A glutamine sat at the tip of a helix, just where the chain turned into a loop, and around it lay the site on our target, a helix-turn-helix transcriptional regulator from Gammaproteobacteria.

The target sequence was: MFSERLKKLRTEQGLTLEALAVKVDSTKSYIWELEKNNDKKPSADLVNKLAKELGTTVEYMLGADHDDKDMVFFREYKSLSDPTKKQLQGMLKVLRQGAKDDDSDS

The starting antibody Fv, numbered sequentially along each chain, was: VH: EVQLVESGGGVVQPGGSLRLSCVASGFTLSDYSMNWVRQAPGKGLEWVAFVAPRLGNKYYAESVRGRFTISRDDSKNTVFLQMDSLRPEDTAIYYCAKLDLIYEGGDWFPVIGHWGQGTLVTVSS VL: QSALTQPASVSGSPGQSITISCTGTSSDIGAYNEVSWYRQHPGEAPKAIIFDVSKRPSGISNRFSGSKFGNTASLTISGLQAEDEADYYCAAKASDGGWLFGGGTKVTVL

Co-folded model of the target and the binder:
């Protein structure tokens, strides 16, 4: 979860691995390792720098490794619950339907 | 359905200015990076500028740096390109384009996956 | 004018395979797998047909395949059809975070 979020956030900002590494005083190799290996534990200082340079929060970057966060992503896909989750499910349904090779517009 | 509609193109003399607009619909603009890509008549594609979501980081091709400014107004679902000090070589169709992030095999991959139909800018000498 | 080098034109007969090359440097195609290909029919906007060197977006025929060796990416169109007649552009991520485009290749179906 952290690794996928890091990769997505970096890509959204238009940053190469090298460019991000320079901005957070790290190395290309270490950032690559963080994107590859979800079990890697970056220092608190590095996570703070990453959150700043990627326009997100430390909570968002780290909270994805909780069982509840993973469960929300996959289980919101597989099961339905309370109003906030219903809104997310509605968004996921629209995105999935638009991303399918259905080619139909509703 | 993703739609990008450019406007603001026209004819201008060298040294003049134009502001292009790109109205987005069918997706949440504030979640996505946006590009301008241009194509001179009978020529190939040239990437021009990029604006990131959230922080609004901006990147420019060297050919336009210092003269063009990309910006976004997410509340209006609109991306802009302010073009100053225009030159005849800036004559082109200007495309607004969305950077898609495709999820595949547990990873995210970028591609300029949605394009508008473009707006023509002519800088006559 | 273009940072990536493509042949100006390639032609083939229906049913044949053609390959378009795209040569960059160790700082772009050689450094990153963010390599994509775009098809443009006359009067239309470009359409992505390959991303990440070899992957196809949804709806793109498996007749289109991509590869990379060293600083050169390649697009292969197998089973050439009349609708494949178009301009094709490669694109690659640059070290400064921008995108580089090739000069384009006109594909003619004979």
């Amino acid at each position: 979860m952290f690794s996928e979020r890091l990769k997505k956030l970096r890509t959204e900002q238009g940053l190469t691995l090298e460019a991000l590494a320079v901005k957070v005083d790290s190395t290309k190799s270490y950032i690559w390792e963080l994107e590859k290996n979800n079990d890697k534990k970056p220092s608190a200082d590095l996570v703070n720098k990453l959150a700043k340079e990627l326009g997100t929060t430390v909570e968002y970057m780290l909270g994805a490794d909780h069982d509840d966060k993973d469960m929300v992503f996959f289980r919101e896909y597989k099961s339905l619950s309370d109003p906030t989750k219903k809104q997310l499910q509605g968004m996921l349904k629209v995105l999935r339907q638009g991303a399918k090779d259905d080619d139909s517009d509703s | 359905e993703v739609q990008l509609v450019e406007s603001g193109g026209g004819v201008v003399q060298p040294g003049g200015s134009l502001r292009l607009s790109c109205v987005a619909s069918g997706f949440t603009l504030s979640d996505y990076s946006m590009n301008w890509v241009r194509q001179a008549p009978g020529k190939g594609l040239e990437w021009v500028a990029f604006v990131a979501p959230r922080l609004g980081n901006k990147y420019y091709a060297e050919s336009v740096r210092g003269r063009f400014t990309i910006s976004r107004d997410d509340s209006k679902n609109t991306v802009f390109l302010q073009m100053d000090s225009l030159r005849p070589e800036d004559t082109a169709i200007y495309y607004c384009a969305k950077l898609d992030l495709i999820y595949e095999g547990g990873d995210w991959f970028p591609v300029i996956g949605h394009w508008g139909q473009g707006t023509l800018v002519t800088v006559s000498s | 004018q273009s940072a990536l080098t493509q042949p100006a034109s390639v032609s083939g007969s229906p049913g044949q395979s053609i390959t378009i090359s795209c040569t960059g440097t160790s700082s772009d195609i050689g450094a990153y797998n963010e390599v994509s290909w775009y098809r443009q029919h006359p009067g239309e906007a470009p359409k992505a047909i390959i991303f990440d060197v070899s992957k196809r977006p949804s709806g793109i025929s498996n007749r289109f395949s991509g590869s990379k060796f060293g600083n050169t990416a390649s697009l292969t169109i197998s089973g050439l059809q009349a609708e494949d007649e178009a301009d094709y552009y490669c694109a690659a991520k640059a070290s400064d975070g921008g995108w580089l485009f090739g000069g384009g290749t006109k594909v003619t179906v004979l």

Every structure and effect here was computed, and none was confirmed by experiment. That glutamine, target Q13, lay against heavy-chain CDR-H2, while CDR-H3 ran along the helix from target E4 to E12. Each step was compared with the reference, the best design up to that point.

We began with heavy-chain L55F and light-chain S95N, and what happened to predicted binding was that it stayed about level. In CDR-H2, the leucine had rested on target L54 and G55. The phenylalanine kept only G55, and neighbouring heavy-chain R54 lost its hydrogen bond to the target L54 backbone. Light-chain position 95 merely grazed the target either way. Neither change was kept.

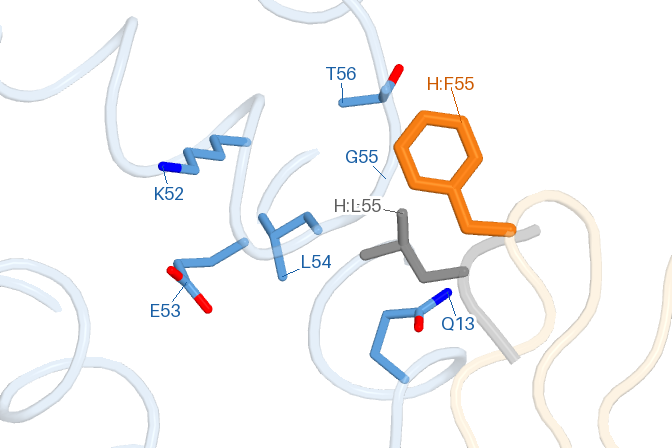
Heavy-chain L55F near target L54 and G55, with the old side chain gray, the new one orange and target residues blue. In every panel, a dashed line is a polar contact in that particular model; a bond that most other predictions lack is treated as absent in the text.

Our model estimated that heavy-chain L101E left binding essentially unchanged. This CDR-H3 leucine had packed against target K8, T11 and E12. Glutamate formed a salt bridge with K8, but let go of T11 and brought its negative charge close to E12. Gain and cost may have cancelled, and leucine stayed.

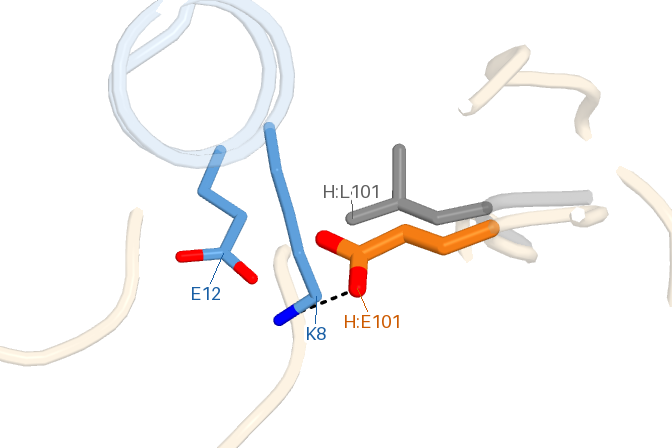
Heavy-chain L101E beside target K8 and E12, with the old binder laid onto the new pose.

Benchmarked against the reference, heavy-chain F50G with L55P ranked far lower for predicted binding. The model could not place this variant reliably, so its contacts were unknown. Glycine removed the ring that had covered target Q13 and G14, and proline may have distorted CDR-H2 beside target L54 and G55. Either could have been responsible.

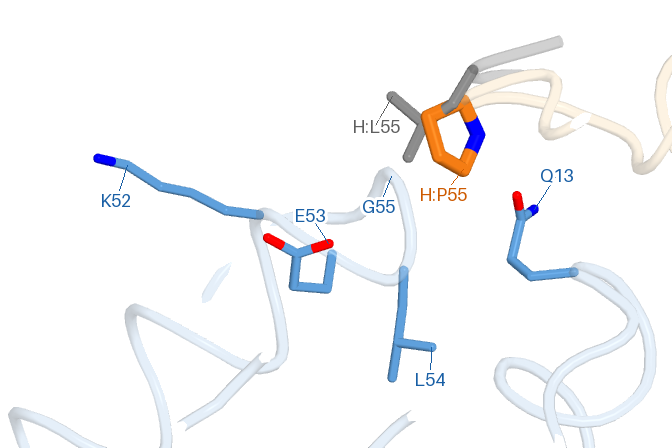
Heavy-chain L55P laid onto the earlier design's pose, near target Q13, L54 and G55.

Had heavy-chain R54F and L55D been adopted, the target would have been held far more weakly, by prediction. Again no trustworthy pose emerged. The arginine had formed a salt bridge with target E12 and hydrogen bonds to the backbone of target L54 and G55. Phenylalanine could supply neither, and aspartate put a charge where leucine had packed.

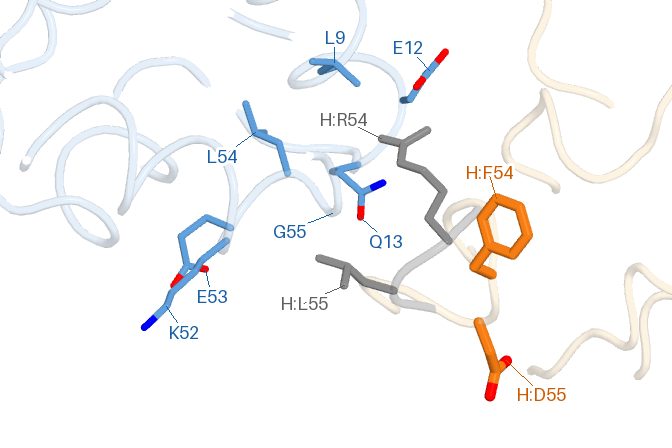
Heavy-chain R54F and L55D laid onto the earlier design's pose, near target E12, L54 and G55.

What happened with heavy-chain D107E was that predicted binding went up. The CDR-H3 aspartate had paired with target K7. Glutamate kept that salt bridge, packed against K7 and also bridged to target K36. One extra methylene apparently let the same charge reach both lysines. This became the reference.

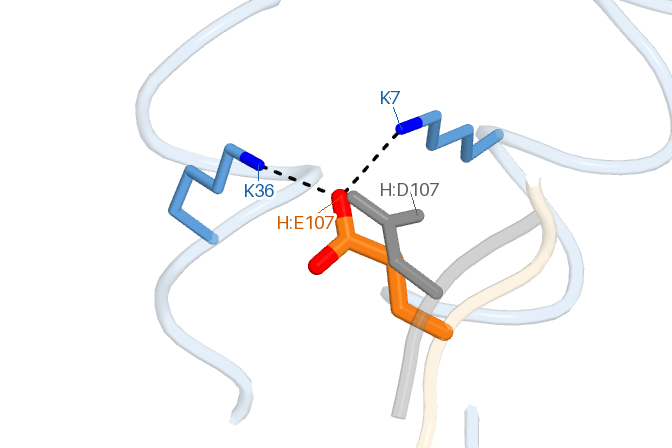
Heavy-chain D107E with target K7 and K36.

Our model estimated that heavy-chain N57R with light-chain P57L boosted binding. The CDR-H2 asparagine had hydrogen-bonded to the target Q13 backbone. Arginine still bonded to Q13, but also lay against target L15 and reached target E53 with a salt bridge and a backbone hydrogen bond. That seemed to outweigh the like charge of nearby target K23. Light-chain position 57 had no lasting contact, making arginine the likelier cause, though it was never tested alone. Both changes were carried forward.

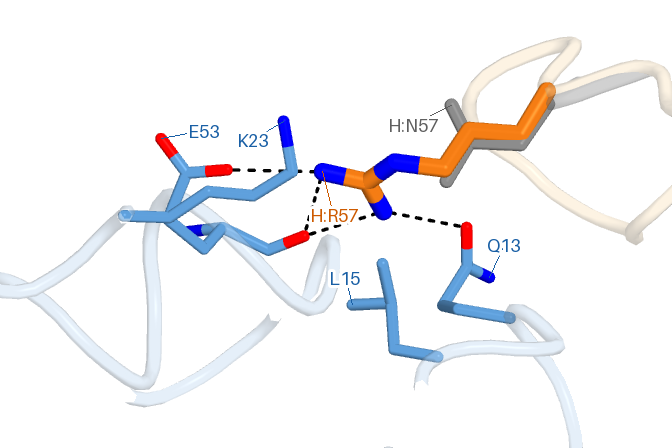
Heavy-chain N57R among target Q13, L15, K23 and E53, with the old binder laid onto the new pose.

Set against this new reference, heavy-chain L101N ranked about equally for predicted binding. The asparagine kept the packing on target K8 and gave up T11 and E12. As with glutamate earlier, leucine's greasy contacts seemed dispensable, but nothing was gained and the reference stood.

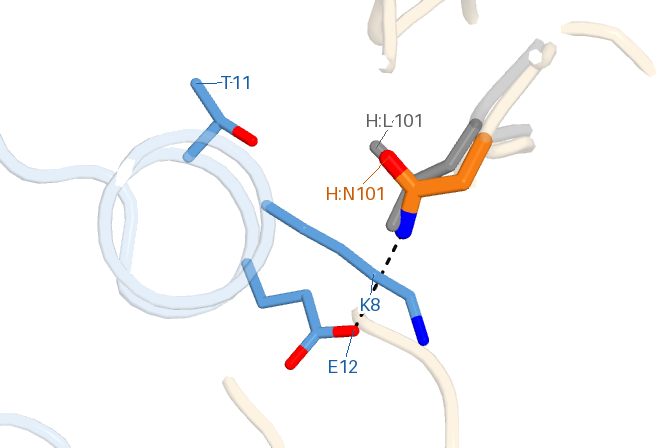
Heavy-chain L101N beside target K8, T11 and E12.

With heavy-chain R57L and light-chain G97Y, the target was expected to be held far more weakly. Leucine only brushed target Q13 and lost the arginine's hold on target L15 and E53. The CDR-L3 tyrosine scarcely met target G14. Light-chain S95 gained a backbone hydrogen bond to target T16, while light-chain Y32 stopped packing on target E18. Losing the arginine's reach and charge was a plausible cause, though the tyrosine may have contributed.

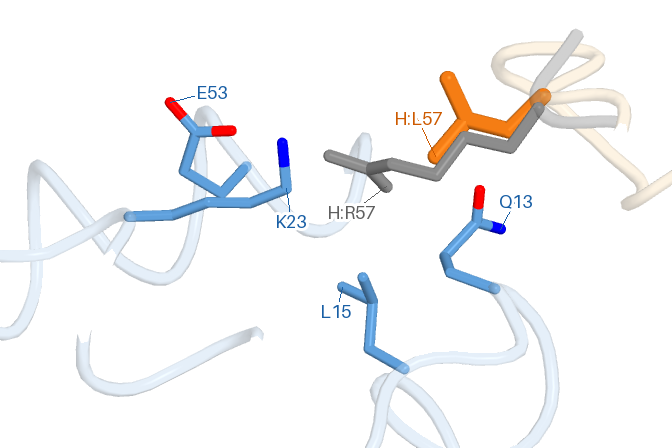
Heavy-chain R57L with target Q13, L15, K23 and E53.

Then came heavy-chain L99Q and L101Q, and what predicted binding did was rise. In CDR-H3, L99 had hardly reached target T11, whereas Q99 hydrogen-bonded to its backbone. Q101 also bonded to T11 while keeping the packing on target K8 and E12, and light-chain K93 settled against target G14. Uncharged amides of this length seemed to suit the polar helix face, although neither was isolated. The pair entered the reference.

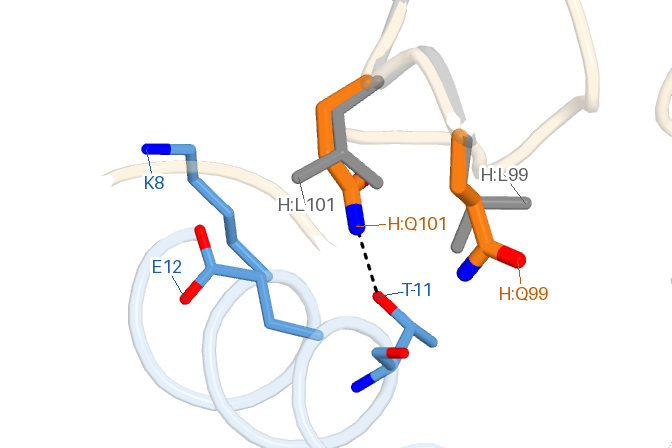
Heavy-chain L99Q and L101Q with target K8, T11 and E12.

Our model estimated that heavy-chain P53E with Q101Y sharply diminished binding. The glutamate preserved the CDR-H2 proline's packing on target E12 and backbone bond to target Q13, but set a negative charge beside E12. The tyrosine packed along the helix and bonded to the target T11 backbone. Among other shifts, heavy-chain R57 lost its bond to Q13, and light-chain K93 left target G14. Repulsion, a less rigid loop or the ring's bulk could each have mattered.

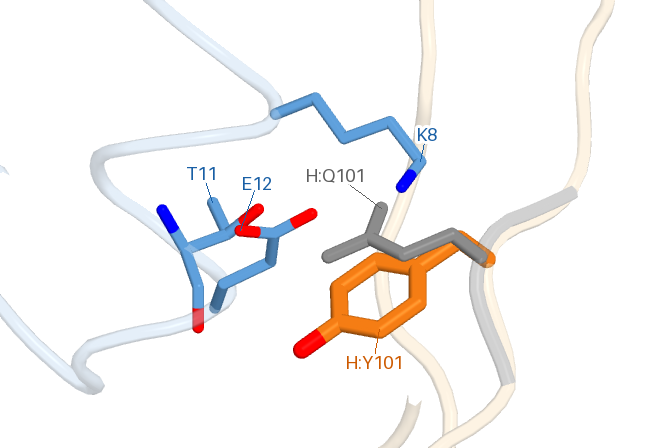
Heavy-chain Q101Y against target K8, T11 and E12.

Compared with the reference, heavy-chain R54Q with R57W ranked far lower for predicted binding. Both salt bridges, to target E12 and E53, disappeared, along with the arginines' hydrogen bonds. The glutamine just skimmed target Q13, and the tryptophan packed only there. Neither polarity nor bulk appeared to replace a long, positive side chain.

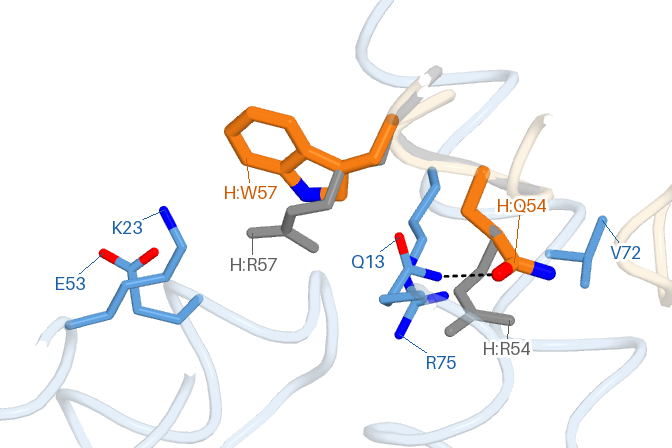
Heavy-chain R54Q and R57W near target Q13 and E53, with the old binder laid onto the new pose.

Had we taken heavy-chain P53Y and F109Y, the modelled hold on the target would have been weaker. Y53 made the same contacts as proline, and Y109, in CDR-H3, gained packing on target K7. The losses lay elsewhere: heavy-chain R54 and Q99 dropped their bonds to the backbone of target L54 and T11, respectively, and heavy-chain E107 shifted its packing from target K7 to K36. Perhaps proline had helped keep its neighbours aligned.

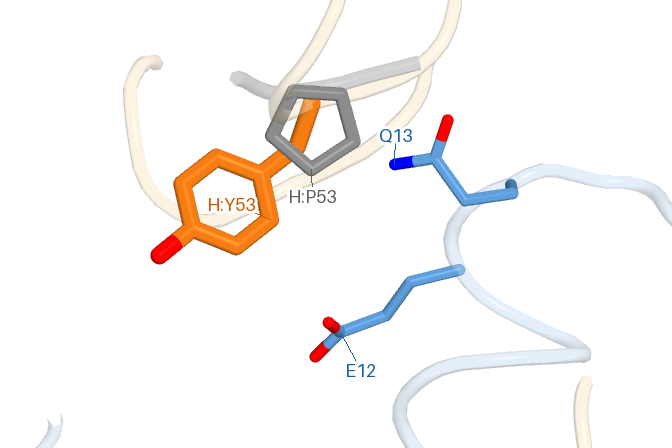
Heavy-chain P53Y beside target E12 and Q13.

What happened with heavy-chain R54Y and Y103L was that predicted binding went down. Y54 hydrogen-bonded to target E12 and R75 and packed on R75, but lacked the arginine's salt bridge and its bonds to the target backbone. In CDR-H3, Y103 had packed on and hydrogen-bonded to target E4, whereas leucine found no stable partner. Either loss could have explained the drop.

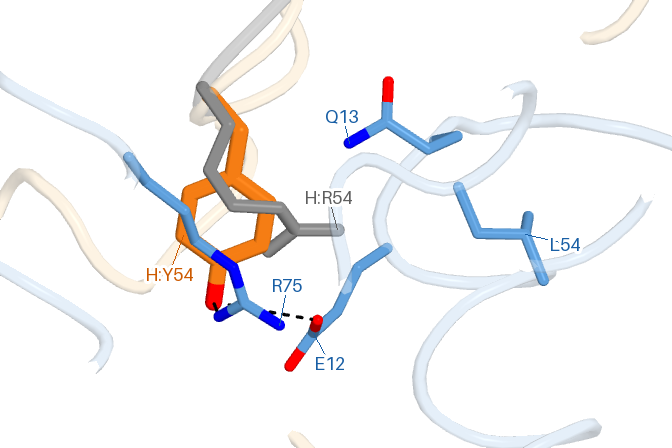
Heavy-chain R54Y near target E12, L54 and R75, with the old binder laid onto the new pose.

Our model estimated that heavy-chain Y103E with light-chain G97R reduced binding. Glutamate, a poor partner for the acidic target E4, lost that contact, and heavy-chain W108 lost its backbone bond to target K7. The arginine packed on target G14, but light-chain K93 no longer did. Both replacements of heavy-chain Y103 thus accompanied a decline, suggesting that the tyrosine mattered, though each came with another change.

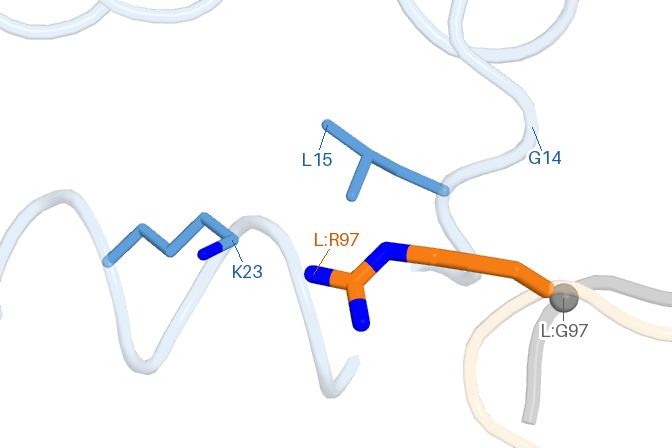
Light-chain G97R near target G14, L15 and K23.

The best design overall therefore carried heavy-chain N57R, L99Q, L101Q and D107E, plus light-chain P57L. Its predicted binding ranked far above the start, with a confidently modelled interface.

Its sequence was: VH: EVQLVESGGGVVQPGGSLRLSCVASGFTLSDYSMNWVRQAPGKGLEWVAFVAPRLGRKYYAESVRGRFTISRDDSKNTVFLQMDSLRPEDTAIYYCAKQDQIYEGGEWFPVIGHWGQGTLVTVSS VL: QSALTQPASVSGSPGQSITISCTGTSSDIGAYNEVSWYRQHPGEAPKAIIFDVSKRLSGISNRFSGSKFGNTASLTISGLQAEDEADYYCAAKASDGGWLFGGGTKVTVL

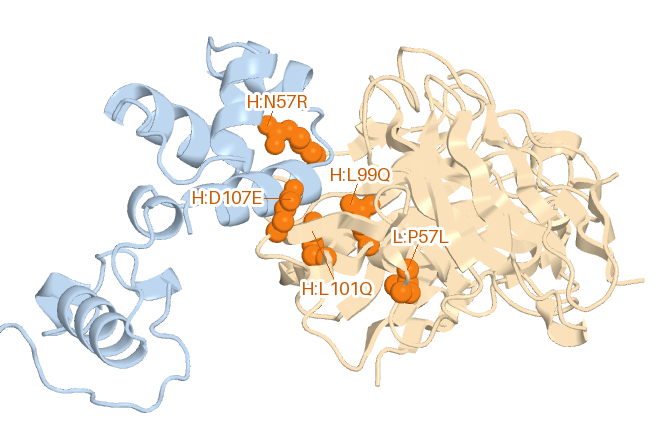
The whole final complex, with the target pale blue, the binder pale orange and side chains that differ from the start as orange spheres.

So what did this target want? In CDR-H2, the predictions favored arginines at heavy-chain 54 and 57, long enough to pair with target E12 and E53 and bond to the nearby backbone. Around them they favored keeping heavy-chain F50 over target Q13 and G14, proline at heavy-chain 53, and a hydrophobic residue at heavy-chain 55. In CDR-H3, they favored glutamines at heavy-chain 99 and 101 for target T11, tyrosine at 103 for target E4, and glutamate at 107 between target K7 and K36. The light chain mostly supported the edge of the site.

The things to avoid, with the caution that the declines all came from paired changes, were uncharged replacements for either arginine, the loss of heavy-chain F50, P53 or Y103, and proline or aspartate at heavy-chain 55. Acids facing target E4 or E12 brought no predicted gain. Above all, the predictions favored side chains with the length and chemistry to reach a particular polar partner.